Fitting a minibinder to a Streptomyces trehalose 6-phosphate phosphatase

The target is trehalose 6-phosphate phosphatase from Streptomyces, an enzyme that removes a phosphate to release the sugar trehalose. The site is a largely helical surface where alanines, leucines, valines and prolines lie among several arginines. The binder has 76 residues and three helices.

Target sequence: MTSTSSLRPVRTADEELWPALRRAGSAGISPAGSQGLRALLDRPGEAVVAVDFDGTLAPVVTDPATARPLPQALAALVTLARHGVRVVIVTGRPAGYVVAAAALRNGTGAPRITVLGHYGLQRWESATGRLHTPAPHPAIDRLRRELRPLVARHGAGARIEDKAHSIGVHTRGCPDPGAALRLLEPPVRALADDLGLRVEAGRLVLEVRPHGVDKATALTGFLAERPAHAVLYAGDDLADLPVLRLLARRRAQGLPSVTVYSVPAVPDEAVPELRDHCDLRVPGPGGVAALLAVLGRGLVDRRP

Starting binder: DDEDDEDDEEELIEILEIFFEALFDGEDEEKLEEIQEEYYKKLGDSENKEEYMEQFREFRAAFQELLPELLEIFRR

A model of the two together, with the target as the first chain:
Amino acid sequence: MTSTSSLRPVRTADEELWPALRRAGSAGISPAGSQGLRALLDRPGEAVVAVDFDGTLAPVVTDPATARPLPQALAALVTLARHGVRVVIVTGRPAGYVVAAAALRNGTGAPRITVLGHYGLQRWESATGRLHTPAPHPAIDRLRRELRPLVARHGAGARIEDKAHSIGVHTRGCPDPGAALRLLEPPVRALADDLGLRVEAGRLVLEVRPHGVDKATALTGFLAERPAHAVLYAGDDLADLPVLRLLARRRAQGLPSVTVYSVPAVPDEAVPELRDHCDLRVPGPGGVAALLAVLGRGLVDRRP
Amino acid sequence: DDEDDEDDEEELIEILEIFFEALFDGEDEEKLEEIQEEYYKKLGDSENKEEYMEQFREFRAAFQELLPELLEIFRR
Repeated sequence: MTSTSSLRPVRTADEELWPALRRAGSAGISPAGSQGLRALLDRPGEAVVAVDFDGTLAPVVTDPATARPLPQALAALVTLARHGVRVVIVTGRPAGYVVAAAALRNGTGAPRITVLGHYGLQRWESATGRLHTPAPHPAIDRLRRELRPLVARHGAGARIEDKAHSIGVHTRGCPDPGAALRLLEPPVRALADDLGLRVEAGRLVLEVRPHGVDKATALTGFLAERPAHAVLYAGDDLADLPVLRLLARRRAQGLPSVTVYSVPAVPDEAVPELRDHCDLRVPGPGGVAALLAVLGRGLVDRRP
Repeated sequence: DDEDDEDDEEELIEILEIFFEALFDGEDEEKLEEIQEEYYKKLGDSENKEEYMEQFREFRAAFQELLPELLEIFRR
């Protein structure tokens, strides 16, 4: 027989890892979430359906560069958009990646789809086919100017990668990359702090970018431009928790909402904060697609 | 080639619309499986095929669990 590793229960996740979800699943929509769905159906032109990409529209796959949304989820989003709902995909990925992976440029006929990429630093609109990248944070210009001499003083061989909205300092090309990183980190952090930027350390790299770049900030900005009565949000990870808080605040102000947790197949990837505070739990991207499809059918049926 | 891609997307959408109707109408398993096979054939992506087939199965199961509760909401 093959090795025991080839027999690990990954293929049977729904046999061991999903039973609690199935027992608590669709029957457990909260009363407030039910009201949010009804509000969405009643006033679709004043509704927003916002969804995360990875783990929500698209399964998480071994090579992230091959992730594509489930076609059944995309079809459902198109139906919602055609019936007046504003559809928003909110992601950390580049907007162009999502647009290509979902074939949105190919003229689906769905004029109300927006992609907020890089946590809102990029915006793509299906109605125009245009990718909007606002001017970088003003401090990036100063970072660019001041980082160059700083790196020259402290990191022979270090390379600056200017990404327009962030700047990375890479030490892999240095004679001693680890030592170069240690020498560069304190002055880079001091510069970033002075400019009101944050540093995120990675493997032989220091990435400097603005604070406050997250999915909730992206969606807040969108809703300021396109006010909505009802908002549905679906997500799967801790990065989605601030959006749940945003929608809870809106609900306290009388604006209906429904939050959907796309439950990962792997129990160790579960996020209790989402599970315990969402209105509805569904089994992964397939479950999200099913919810969207049923919702789309509800809109079609309510048009006599 | 670009024209072919657009036609493939329209065919996928049509297949999915037929599948949604069959699910909504409660068609038997044999019919659902036929449509599922046609859908997968049109998808043409072999790299993540097993994962996408699993998600299609989850989609079908979740649809059947969600439908009764959401139909109640629709009626109000």

At the outset, the binder's first two helices meet the target around P71, and its third runs from the target's P59 to a nonpolar stretch spanning A289 to L295. Each variant is compared with the parent sequence, meaning the best design so far. Nothing here is measured: the structures are computed, and every change in binding is a model's estimate of interface quality.

1. What do E54H, F63L and E69L do together in the third helix? They give a poorer predicted binder, and the parent sequence stays. H54 removes a negative charge from near the target's D14 but finds no steady partner. F63 rests on the target's A293 and V294, whereas the smaller L63 only grazes V294, and position 69 trades the target's A27 for R38. Thinner nonpolar contact at 63 may contribute, though the binder also docks differently, so no single mutation can be blamed.

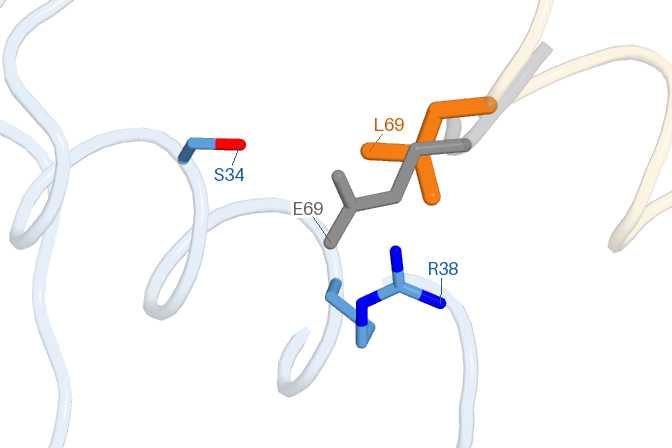
E69L near the target's S34 and R38, with the old binder laid onto the new pose, the old side chain in gray, the new one in orange and target residues in blue. Here and below, any dashes link polar atoms that lie close in one sampled model; only those that persist from model to model count as bonds in the text.

2. How does the binder respond to Y39G and F56H? Its predicted binding is far poorer, and both mutations are dropped. In the parent sequence, Y39 in the second helix lies against the target's P71, and F56 in the third brushes the target's Q72. The variant cannot be placed reliably, so there are no new contacts to read. Glycine removes a ring and tends to destabilize helices, while histidine is more polar than phenylalanine, so the binder's own fold may suffer too.

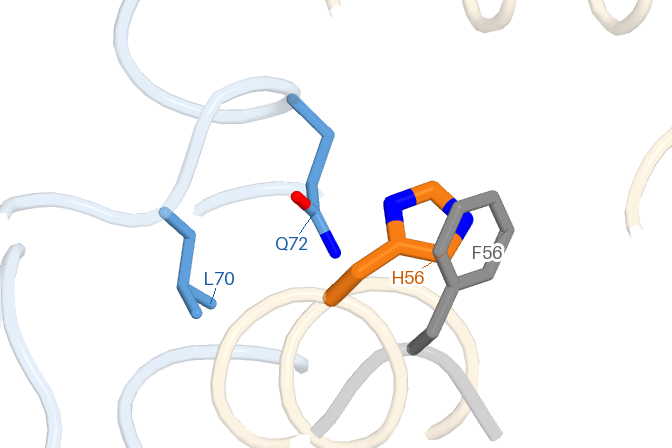
F56H beside the target's L70 and Q72, with the variant laid onto the earlier design's pose.

3. What comes of F24A in the first helix and I73L in the third? The result is a better predicted binder and becomes the parent sequence. A24 still touches the target's R297, suggesting that this contact needs no ring. L73 keeps isoleucine's contact with the target's S34 and also reaches L37, a natural nonpolar partner. The pose shifts: binder L12 meets target P71, binder E58 forms a salt bridge with target R23, and binder E65 meets target P19, while binder E69 loses its hold on target A27. Either mutation could be responsible.

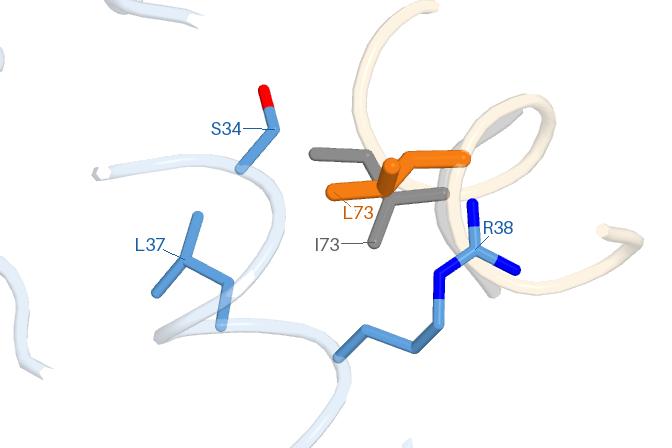
I73L with the target's S34, L37 and R38.

4. Where do Y52H, F59K and F74Y, all in the third helix, take the design? To a much poorer predicted binder, which is set aside. In the parent sequence, Y52 lies across the target's P59, R68 and L70 and hydrogen bonds to the R68 backbone. F59 covers the target's Q72, G286, A289, A290 and A293, and F74 sits against its L41 and G298. No trustworthy pose emerges for the variant. A lysine charge on a patch rich in alanine is a plausible problem, though the other two mutations also add polarity to established contacts.

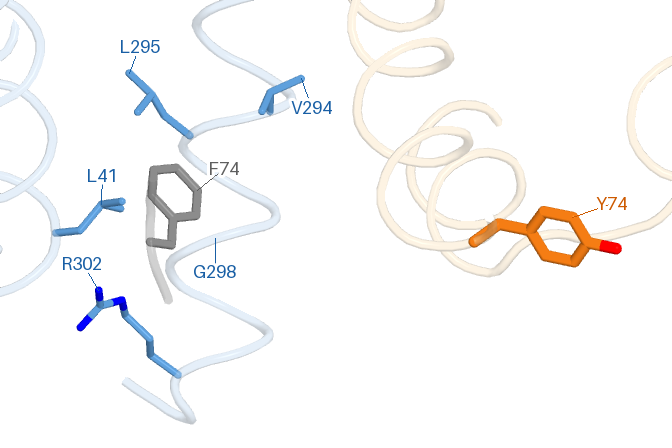
F74Y among the target's L41, V294, L295, G298 and R302, with the variant laid onto the earlier design's pose.

5. What happens with E21L in the first helix and R76D at the binder's tip? This variant is a far poorer predicted binder and is not kept. E21 only skims the target's R297, but L21 lies on the target's Q72, A289 and A290 in a different pose. R76 has a backbone hydrogen bond with the target's R38, while D76 holds no lasting contact. The leucine lands on surface that binder F59 covers in the parent sequence, so its added contacts may come at the cost of a better arrangement.

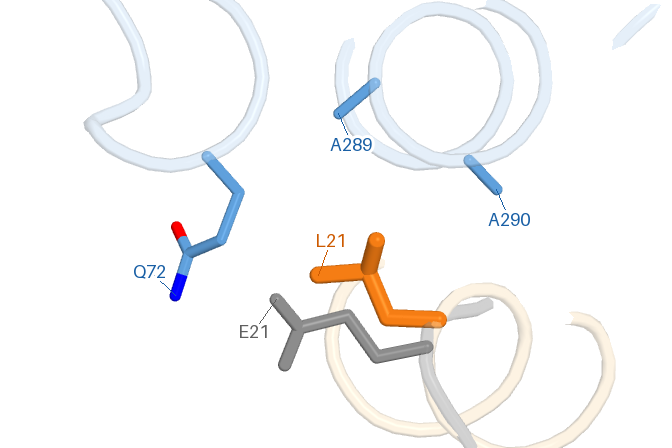
E21L with the target's Q72, A289 and A290, the old binder laid onto the new pose.

6. How do L16M and F59R fare? The pair makes a much poorer predicted binder, leaving the parent sequence in place. L16, in the first helix, normally nestles against the target's P71, Q72 and A75, and F59 occupies the alanine-rich patch next door. The new contacts are unknown because the docking is uncertain. Methionine is a mild replacement for leucine, so suspicion falls on arginine: as with F59K, a positive charge replaces a ring where no acidic partner is among its contacts.

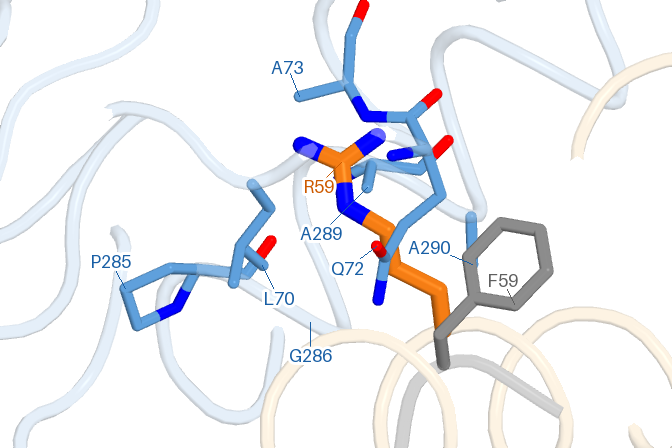
F59R near the target's L70, Q72, A73, P285, G286, A289 and A290, with the variant laid onto the earlier design's pose.

7. What is the effect of L66M, L67R and L73N, toward the end of the third helix? The model again sees a far poorer binder, and none is carried forward. In the parent sequence, L66 contacts the target's W18, L21, A290 and L291, L67 contacts its V294, and L73 its S34 and L37. The variant has no dependable placement. Those partners are almost all nonpolar, so arginine and asparagine would probably shed water without gaining much in return.

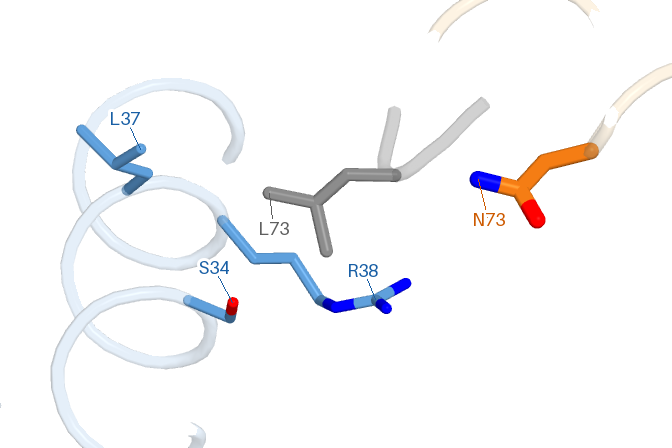
L73N beside the target's S34, L37 and R38, with the variant laid onto the earlier design's pose.

8. What about D25E and E65D, which lengthen one acidic side chain and shorten another? Together they yield a far poorer predicted binder and are discarded. D25, in the first helix, forms a salt bridge with the target's R297. E65, in the third, lies along the target's W18, P19 and A20 and hydrogen bonds to the backbone of A20 and L21. The variant's position is unresolved, so the cause is unclear, but such bonds depend on reach, and aspartate suits helices less well than glutamate.

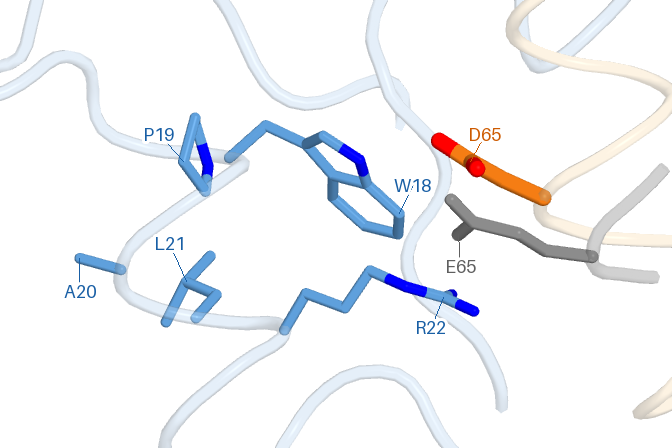
E65D with the target's W18, P19, A20, L21 and R22.

9. How do E9R, F63Y and L67F change things? They make a better predicted binder, and all three enter the parent sequence. E9 touches the target's L74 and A103; R9 keeps A103 and hydrogen bonds to its backbone. Y63 preserves the ring's contacts with the target's A293 and V294. Where L67 meets only the target's V294, F67 also reaches V282, A290 and L291, which suggests that a larger nonpolar group fills this space more fully. Elsewhere, binder F56, L66 and L71 gain contacts with target Q72, P283 and V294 respectively, while binder E58 loses target R23 and binder E65 loses target W18 and P19. The credit belongs to the group.

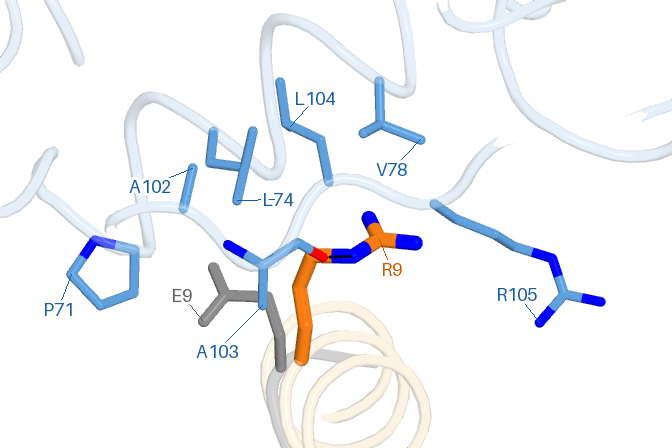
E9R with the target's P71, L74, V78, A102, A103, L104 and R105.

10. What follows from combining L16S and E69L? A far poorer predicted binder, so the parent sequence is unchanged. The pose is different: position 16 leaves the target's P71, Q72 and A75, and its serine merely brushes the target's A265. E69 has only a glancing contact with the target's A27, whereas L69 settles on the target's E16 and L17. The new leucine may favor another docking arrangement, but this pair alone cannot separate the two mutations.

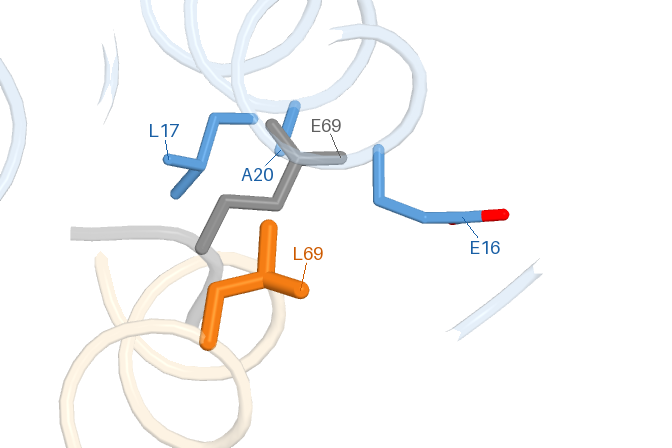
E69L with the target's E16, L17 and A20, the old binder laid onto the new pose.

11. And when E69L comes with E10I? This too is a much poorer predicted binder and goes no further. E10, in the first helix, forms a salt bridge with the target's R105 that isoleucine cannot make, and E69 gives up its light touch on the target's A27. The model finds no convincing placement. Every variant carrying E69L has lost ground, hinting that this position is better left polar, although the mutation is never tested alone.

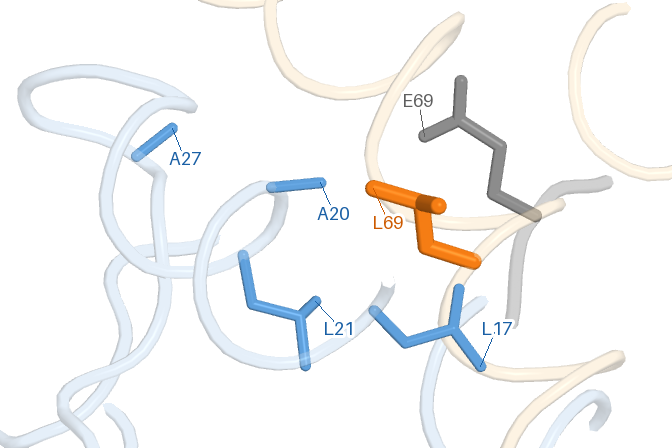
E69L near the target's L17, A20, L21 and A27.

12. What does L16S do alongside F20I, one helical turn away? Here the variant is a better predicted binder and takes over as the parent sequence. S16 gives up the target's A75 but stays on P71 and Q72, adding a hydrogen bond to Q72. F20 spans the target's Q72, A75, A76 and A293, while I20 keeps only A293. Binder I13 now meets target P71 and binder E17 meets target A75, so the smaller side chains may let the helix settle closer. The gain comes even though binder R9 loses its hydrogen bond to target A103 and approaches the like-charged target R68. Compared with variant 10, this shows how much the outcome with L16S depends on its companion.

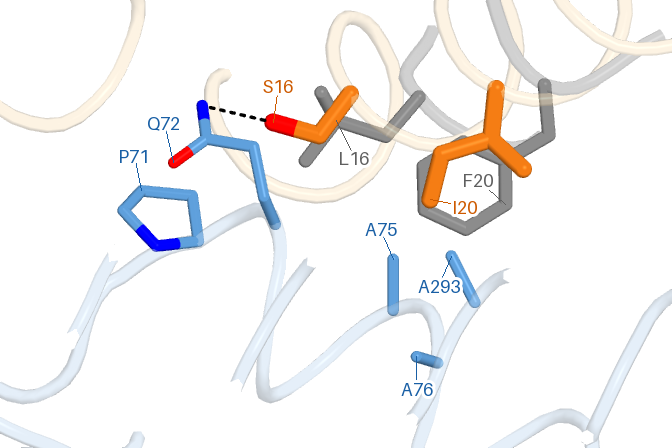
F20I and L16S with the target's P71, Q72, A75, A76 and A293.

13. How does the design take S16W and R75S? It becomes a poorer predicted binder, and neither mutation is retained. W16 still touches the target's P71 and Q72 but lacks serine's hydrogen bond. Position 75, at the end of the third helix, exchanges a faint contact with the target's D301 for equally faint ones with R38 and R302. As the pose shifts, binder I20 gains target A75 and A76, and binder L23 gains a backbone hydrogen bond with target R297. However, binder L12 and Y39 both lose target P71, and Y39 loses its hydrogen bond to target Q72. The bulky tryptophan may be crowding its neighbors away.

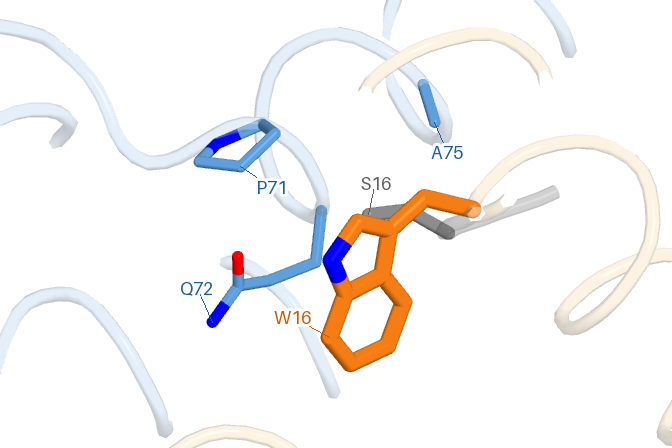
S16W with the target's P71, Q72 and A75.

14. What do E6L, A24G and E58R bring? The variant is about as good a predicted binder as the parent sequence, which stays. Position 6 swaps a hydrogen bond with the target's N106 for contact with A103. G24 makes a backbone hydrogen bond with the target's R297, which A24 rests against. E58 pairs with the target's R22 and touches P283, while R58 pairs with the target's D14 instead. Binder L66 loses target A27, and one like-charge encounter (binder E47, target D63) gives way to another (binder R76, target R38). These exchanges may simply cancel.

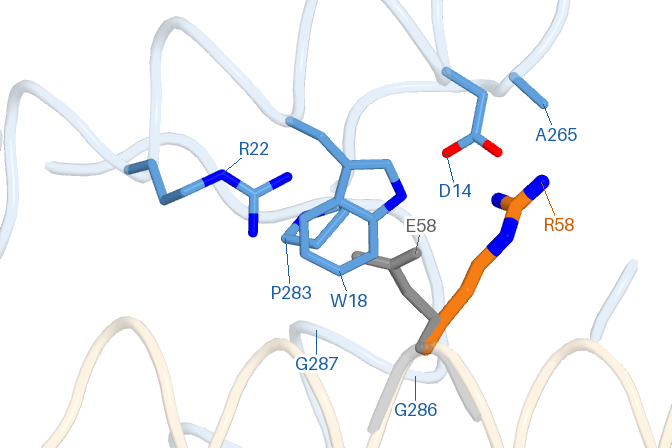
E58R with the target's D14, W18, R22, A265, P283, G286 and G287.

The best design is variant 12, carrying E9R, L16S, F20I, F24A, F63Y, L67F and I73L. It is a far better predicted binder than the starting design, and its interface is modelled with confidence.

Final binder: DDEDDEDDREELIEISEIFIEALADGEDEEKLEEIQEEYYKKLGDSENKEEYMEQFREFRAAYQELFPELLELFRR

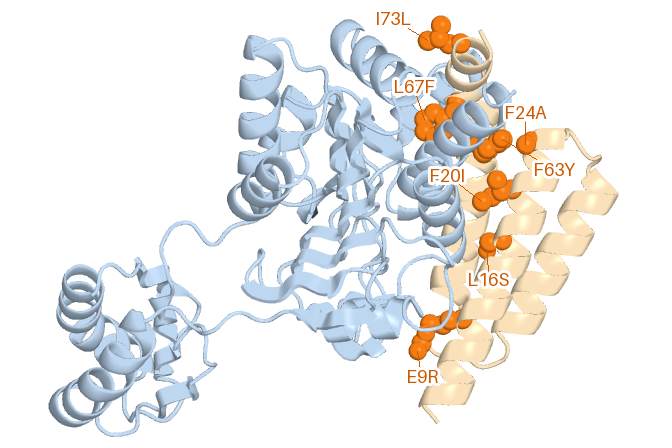
The whole final complex, with the target in pale blue, the binder in pale orange and the side chains that differ from the start as orange spheres.

What does this target want from a binder? Since the mutations always come in groups, the preferences are inferences. Above all, the predictions favor a nonpolar face on the binder's third helix: F59 over the target's A289, A290 and A293, a ring at 63 against A293 and V294, and F67 reaching V282, L291 and V294. Binder L66 and F74 extend that face onto the target's W18 and L41, leucine is favored at 73, and Y52 covers the target's P59, R68 and L70.

Around the target's P71 and Q72, the predictions favor keeping binder Y39 and pairing a small hydrogen-bonding S16 with I20. Position 24 needs little side chain. At the edges, they favor retaining binder D25 opposite target R297, and glutamates at 65 and 69, the latter hydrogen bonding with the target's G25 and S26. Position 58 appears to accept either charge. The changes to avoid, on these predictions, are positive charges at 59 or 67, a polar residue at 73, glycine at 39, tryptophan at 16, and leucine at 21 or 69.